# Designing a nanobody against a thiamine-binding domain protein

Our target is the thiamine-binding protein domain-containing protein from Candidatus Argoarchaeum ethanivorans.

Target sequence: MCVTLNVTAELQIVVLGTDDTSMSDFVAIAAATLEKLNINYQITPMGTAVEGSLDDILESVKAIHEAIVSTGAKRIVTHLTIDDRRDRPKGLDGKVASVKSKSH

Starting nanobody, numbered sequentially along the chain: QVQLQESGGGLVQAGGSLRLSCAASGSDFDIGYMGWYRQAPGKEREFVAGITPRGLRAYADSVKGRFTISRDNDTVYLQMNSLKPEDTAVYYCAALAWDRDSSTDLEFYWGQGTQVTVSS

This is the structural model for those sequences.
Amino acid sequence: MCVTLNVTAELQIVVLGTDDTSMSDFVAIAAATLEKLNINYQITPMGTAVEGSLDDILESVKAIHEAIVSTGAKRIVTHLTIDDRRDRPKGLDGKVASVKSKSH
Amino acid sequence: QVQLQESGGGLVQAGGSLRLSCAASGSDFDIGYMGWYRQAPGKEREFVAGITPRGLRAYADSVKGRFTISRDNDTVYLQMNSLKPEDTAVYYCAALAWDRDSSTDLEFYWGQGTQVTVSS
């Protein structure tokens, strides 16, 4: 039985070696890349929260690097924290709440 | 290929306003992030404002509260209010564009720039 599982992750990207001390354009570039890939995301004070399959999340990080490099950036440091919870899948927790509500 | 055409620059008195426009054109590409950058003489090009297709907006600290970025499809605007002499620069439009068939076939495009001069 194959079950499609989503992970949640926190993505923090730091571009080094630029004169611009604001990271806000690179955050917007990352967001636009996630939008193109149709990845569920939310900007947070700690970075960018993302949700999707493990493969999609990893592919999106690669795509974000390519987008930032295309601007002429020469150095990127990326922190990615993945919560890959398979003991109690996130969707089952949401469906328990949904069963209480009789949503379908 | 994608081409970017800026307009709206000019000479303005300090405290005045200008509105820049940039139209992106091209076939077989999706235009994603669009932004405004500026370069004063003897300085590096710096970020001013950016916007995503879904309308997430970003600003450099130096322009927050004075500049507003907006977007209508593949045309981006920069409303510049309360202009100061230090805003004098060539303003460049930029866009990140993807091949419609592949999100990994992308390039960052630049316009030719429009001069903004703010006199004291």

Every structure and binding outcome here is computed, and none is measured.

## Trial 1: P53A

A quick pass on P53A predicts much weaker binding than for the parent sequence, our best design so far. In the binder's CDR2, proline only grazes target A32 and E35. Alanine makes no lasting contact, and the nanobody docks differently. Proline's rigid ring may matter mainly for shaping the loop.

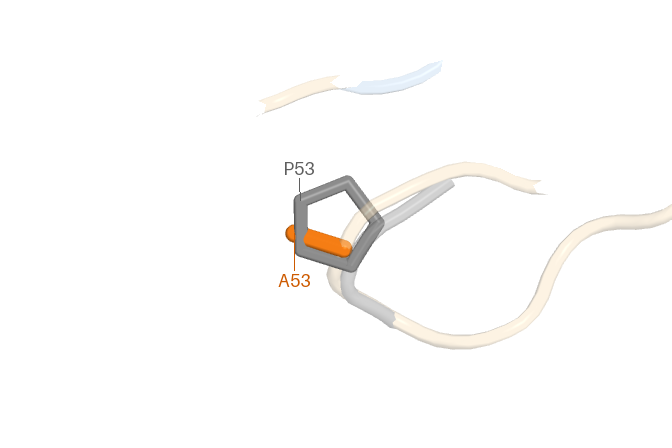
P53A, with the old binder laid onto the new pose, old side chain gray and new orange; target residues, blue in close-ups, are too distant to appear. Dashes in these pictures mark polar contacts in a single prediction; the description keeps to bonds found in a majority of the models.

## Trial 2: R54H

For this binder, R54H is predicted to hinder binding severely. This CDR2 arginine lies against target E35 and hydrogen-bonds to it through the backbone. With histidine, no reliable pose emerges. A short, mostly neutral ring may be a poor substitute for a long, positive side chain beside a glutamate.

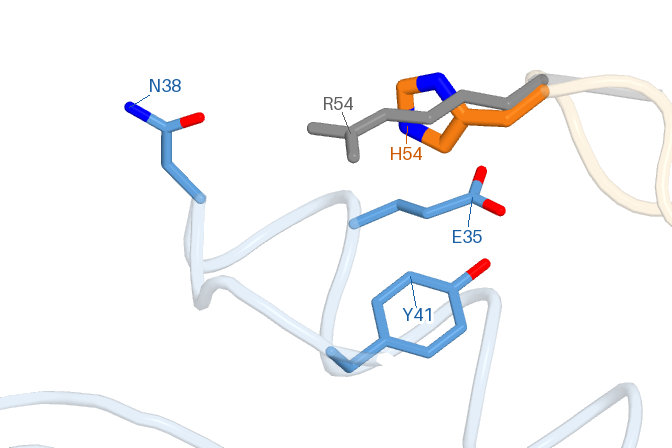
R54H, overlaid on the earlier pose, with target E35, N38 and Y41.

## Trial 3: R54P

The R54P variant's predicted affinity falls sharply. Again we give up arginine's contact with target E35, and the binder cannot be placed with confidence. Proline constrains the backbone, but what it shares with histidine is the loss of arginine's reach and charge, which may explain both results.

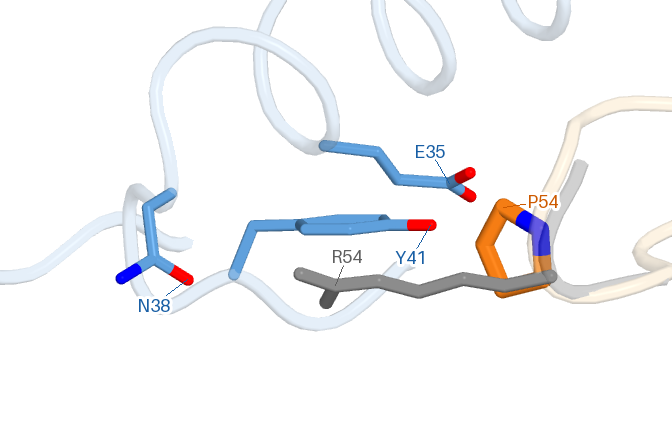
R54P, overlaid on the earlier pose, with target E35, N38 and Y41.

## Trial 4: W98N

Against the target, W98N makes for a far worse predicted binder. The CDR3 tryptophan rests against target T33 and K36, whereas the asparagine variant finds no dependable pose. A small amide probably cannot cover the stretch of helix that the broad indole does.

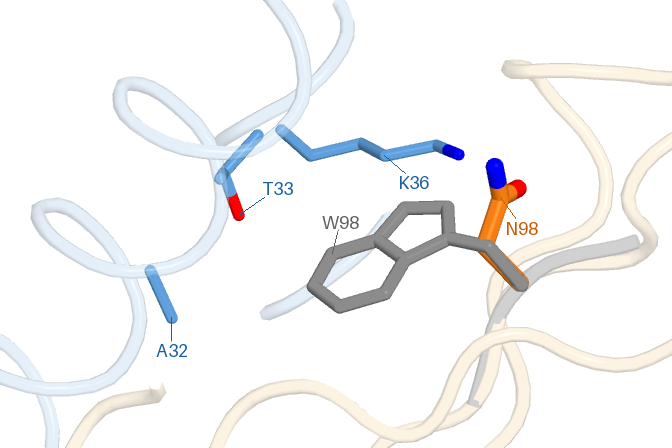
W98N, overlaid on the earlier pose, with target A32, T33 and K36.

## Trial 5: F108H

At first look, F108H seems to help predicted binding. In CDR3, phenylalanine touches target S70 and T71, and histidine keeps only T71. Elsewhere, binder T52 gains packing against target E35, and binder L96 against target I29. The benefit may come from this subtle resettling. We carry F108H into the parent sequence.

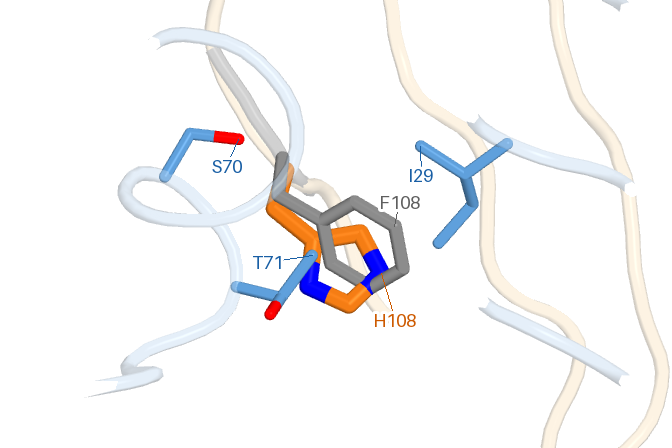
F108H with target I29, S70 and T71.

## Trial 6: A58G

For this binder, A58G is expected to hinder binding greatly. The alanine, in CDR2, sits against target S24, and with glycine the pose becomes uncertain. We remove just a methyl group, but that may both leave a gap and loosen the backbone.

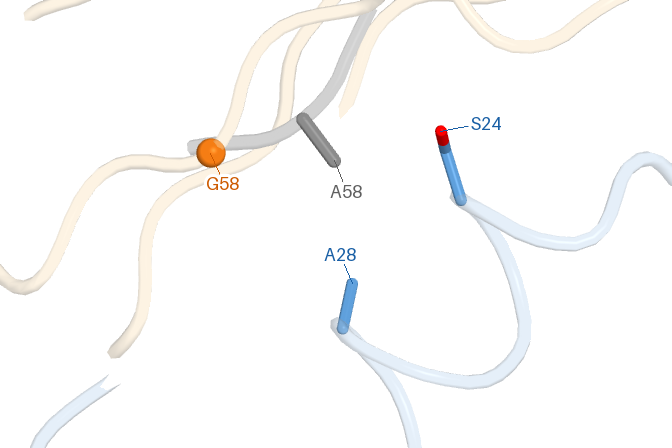
A58G with target S24 and A28.

## Trial 7: W98D

The W98D variant's computed affinity drops steeply. You might expect aspartate to pair with target K36, yet tryptophan's packing against that lysine and target T33 gives way to no convincing pose. Taken with asparagine, this suggests the site needs a large surface more than a polar partner.

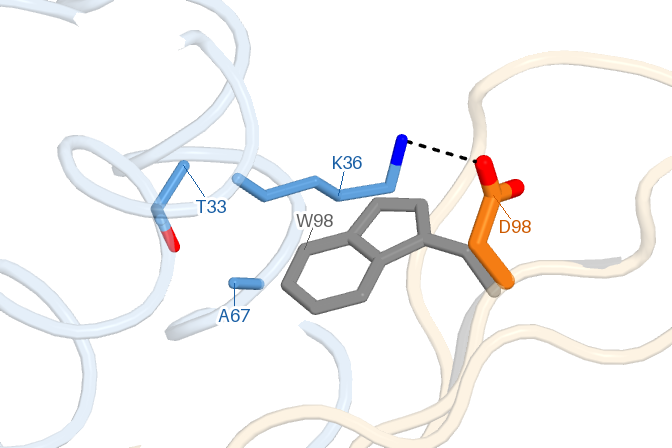
W98D with target T33, K36 and A67.

## Trial 8: T52N

Against the target, T52N gives a much poorer binder in the prediction. This CDR2 threonine nestles among target A28, A31, A32 and E35, and hydrogen-bonds to that glutamate. Asparagine can form hydrogen bonds too, but yields no trustworthy pose. Its longer, more polar side chain may fit badly among the alanines.

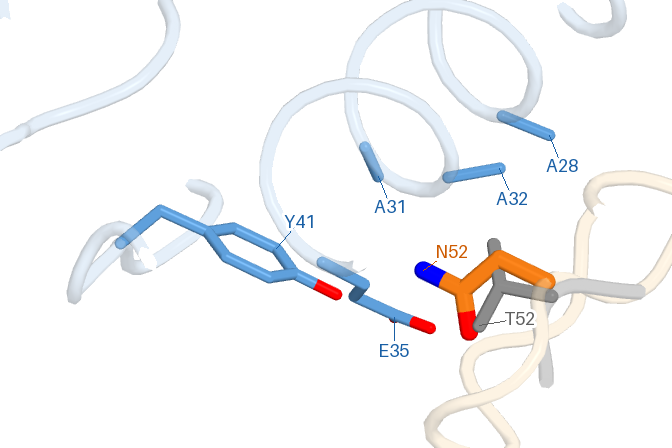
T52N, overlaid on the earlier pose, with target A28, A31, A32 and E35.

## Trial 9: Y33E

A quick check of Y33E points to far weaker predicted binding. The CDR1 tyrosine covers target A28 and I29, and with glutamate no clear docking emerges. We are probably paying for putting a charge on a nonpolar patch, with the target's acidic D25 nearby.

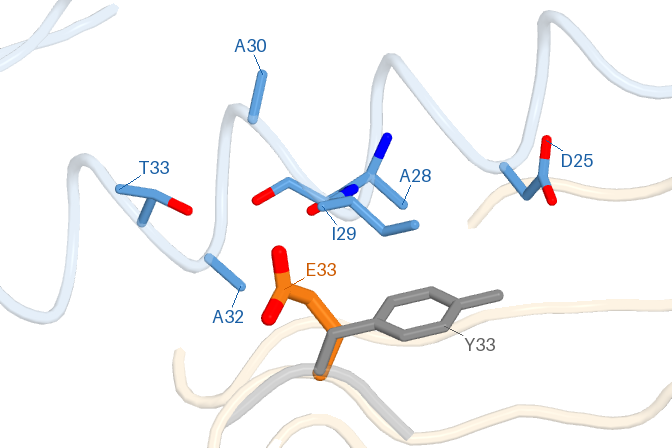
Y33E, overlaid on the earlier pose, with target D25, A28 and I29.

## Trial 10: Y33D

For this binder, Y33D is predicted to be very damaging to binding. The ring over target A28 and I29 is gone again, and the pose is unresolved. Shortening the acid doesn't help, so lost aromatic surface, added negative charge or both may be responsible.

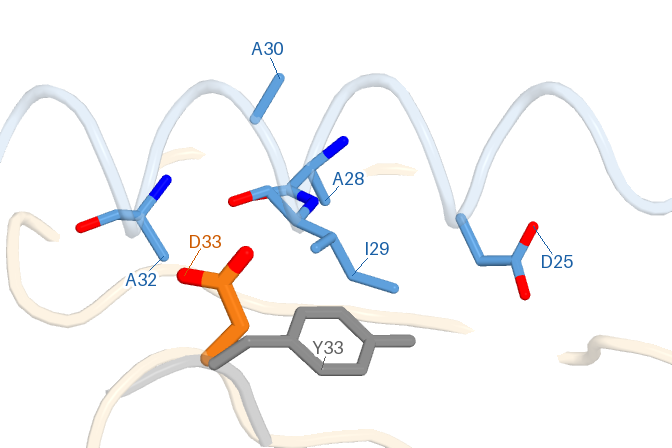
Y33D, overlaid on the earlier pose, with target D25, A28 and I29.

## Trial 11: A58F

The A58F variant's modelled affinity decreases greatly. Alanine touches target S24, while phenylalanine reaches target V27 and A28 instead. The pose moves, costing binder Y37 its hydrogen bond to target D25, and binder L56 its contact with target I43. With glycine also disfavored, alanine looks like the size this space accommodates.

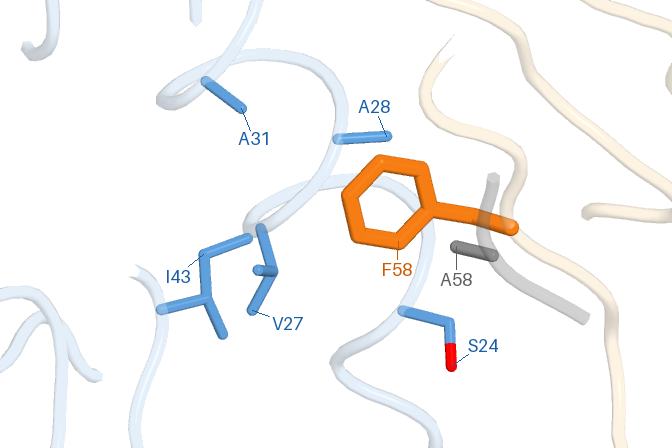
A58F with target S24, V27, A28 and I43.

## Trial 12: T52H

Against the target, T52H makes for a far weaker predicted binder. Threonine's close fit against target A28, A31 and A32 and its hydrogen bond to target E35 give way to an uncertain pose. The imidazole ring is probably too bulky so near the helix.

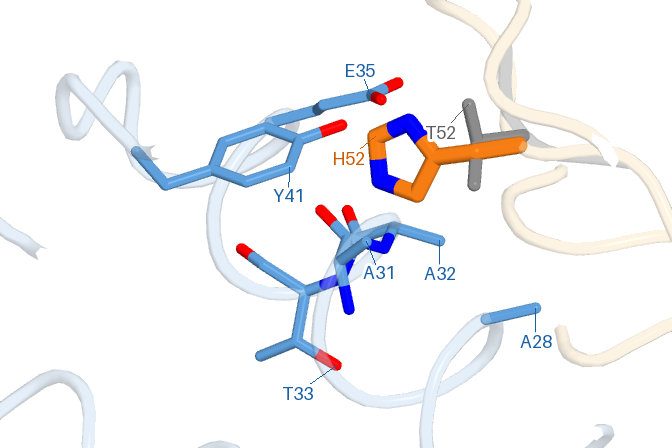
T52H, overlaid on the earlier pose, with target A28, A31, A32 and E35.

## Trial 13: L56Y

On a quick pass, L56Y seems to hurt predicted binding badly. This CDR2 leucine tucks against target A31, Y41 and I43, where helix meets strand. Tyrosine holds no stable contact, the binder shifts, and its L96 leaves target I29. The hydrophobic niche apparently suits a branched aliphatic side chain better than a long ring.

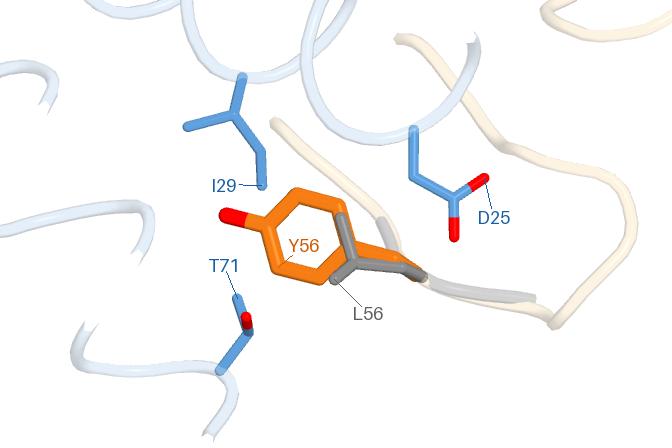
L56Y, with the old binder laid onto the new pose, and target D25, I29 and T71.

## Trial 14: T52R

For this binder, T52R is computed to hinder binding heavily. Arginine could in principle pair with target E35, threonine's hydrogen-bond partner, but no credible pose appears. Threonine's snug site beside the target's alanines likely leaves no room for so long a side chain.

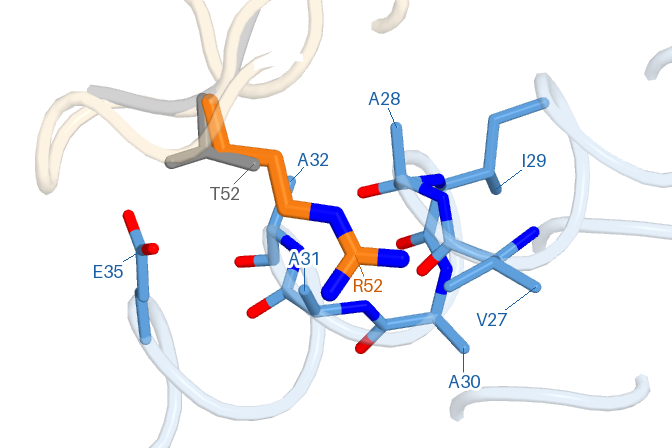
T52R, overlaid on the earlier pose, with target A28, A31, A32 and E35.

## Trial 15: L106V

The L106V variant's predicted affinity increases. In CDR3, leucine contacts target A67 and S70, while valine keeps A67 and trades S70 for E66. The shorter side chain may sit more comfortably on this helix, though the contacts alone don't establish why. L106V joins F108H in the parent sequence.

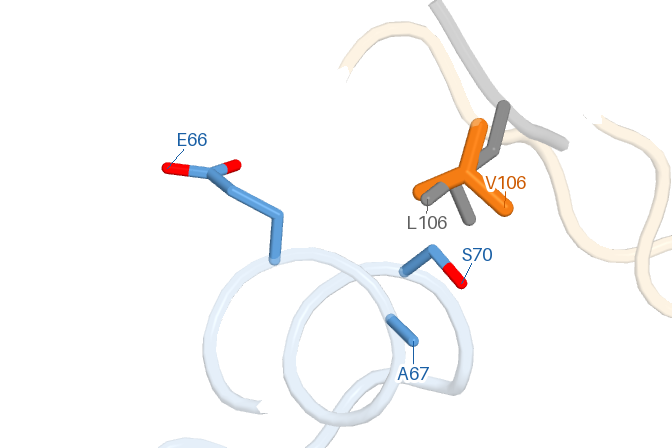
L106V with target E66, A67 and S70.

## Trial 16: H108F

Against the target, H108F leaves predicted binding about unchanged. Both rings now touch target S70 and T71, and with phenylalanine, binder L96 swaps target I29 for A67. Histidine's earlier advantage is therefore not evident alongside binder V106, and may depend on context. The parent sequence keeps H108.

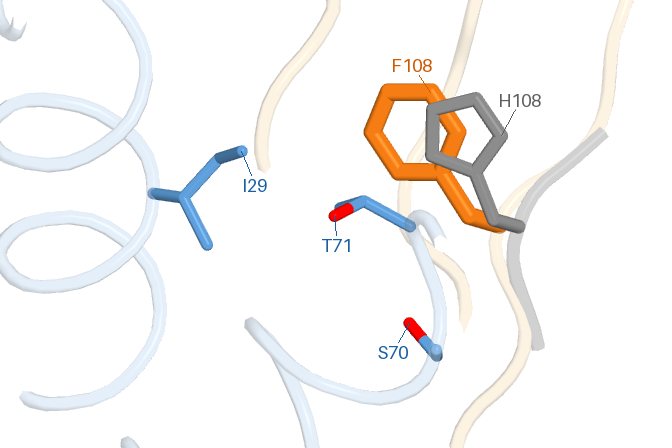
H108F with target I29, S70 and T71.

## Trial 17: R57T

At first look, R57T seems roughly neutral for predicted binding. Although this position is in CDR2, neither arginine nor threonine makes a persistent contact with the target. That probably explains why size and charge can change so quietly. We keep R57.

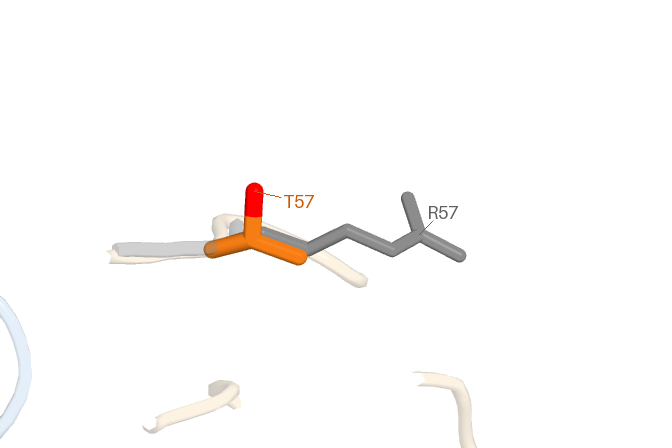
R57T, with no target residue near enough to be drawn.

## Trial 18: T52Y

For this binder, T52Y is predicted to weaken binding drastically. Tyrosine retains a hydroxyl, but with it we get no reliable pose to replace threonine's fit against target A28, A31, A32 and E35. Every replacement tried here is larger than threonine, so crowding is a plausible common cause.

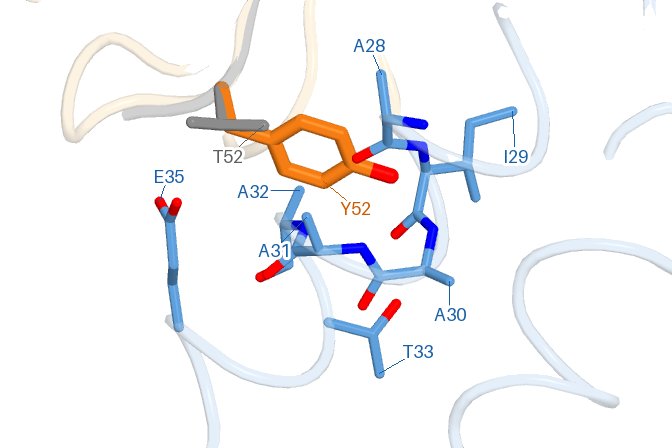
T52Y, overlaid on the earlier pose, with target A28, A31, A32 and E35.

## Trial 19: H108L

The H108L variant's predicted affinity is roughly maintained. Histidine contacts target S70 and T71, while leucine touches only T71. Neither an aromatic ring nor a polar group appears essential here. The parent sequence stays as it is.

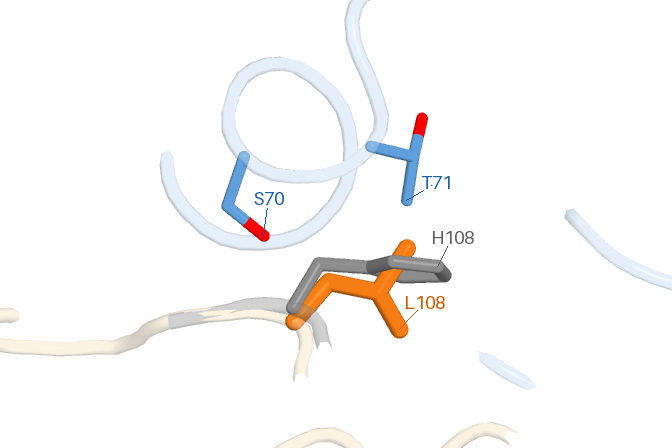
H108L with target S70 and T71.

## What this target wants from a binder

Our best design carries F108H+L106V. It is predicted to bind better than the starting nanobody, with a confidently modelled interface.

Final sequence: QVQLQESGGGLVQAGGSLRLSCAASGSDFDIGYMGWYRQAPGKEREFVAGITPRGLRAYADSVKGRFTISRDNDTVYLQMNSLKPEDTAVYYCAALAWDRDSSTDVEHYWGQGTQVTVSS

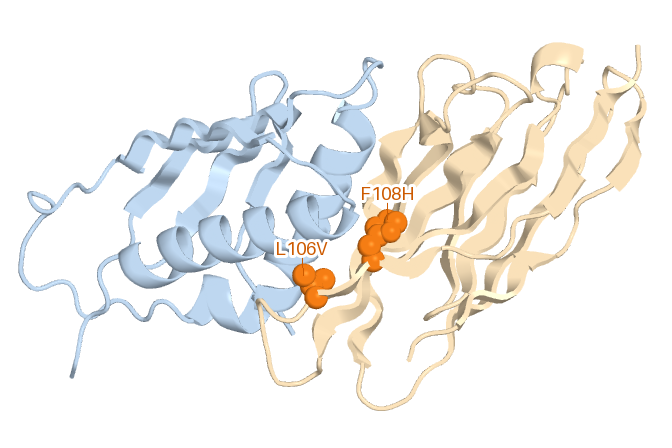
The final complex, target pale blue and binder pale orange, with the changed side chains H108 and V106 as orange spheres.

The predictions favor a close fit along the target helix that carries A28 through K36. On the binder, that means the broad rings of Y33, over target A28 and I29, and W98, over target T33 and K36. In CDR2, they favor small T52 hydrogen-bonding to target E35, rigid P53, and long R54, which in the final model bonds to target E35 and N38. Aliphatic L56 suits target Y41 and I43, and little A58 suits target S24.

The model also keeps a salt bridge from binder D30 to target K36, and framework contacts from Y37 and F47 around target D25, though no trial tests them.

There is more freedom where CDR3 meets target E66 through T71. The predictions prefer valine to leucine at binder position 106, and alongside it accept histidine, phenylalanine or leucine at 108. They argue against enlarging binder residues 52, 56 or 58, trimming 58 to glycine, replacing P53 or R54, and exchanging the rings at 33 and 98 for small acidic or polar side chains.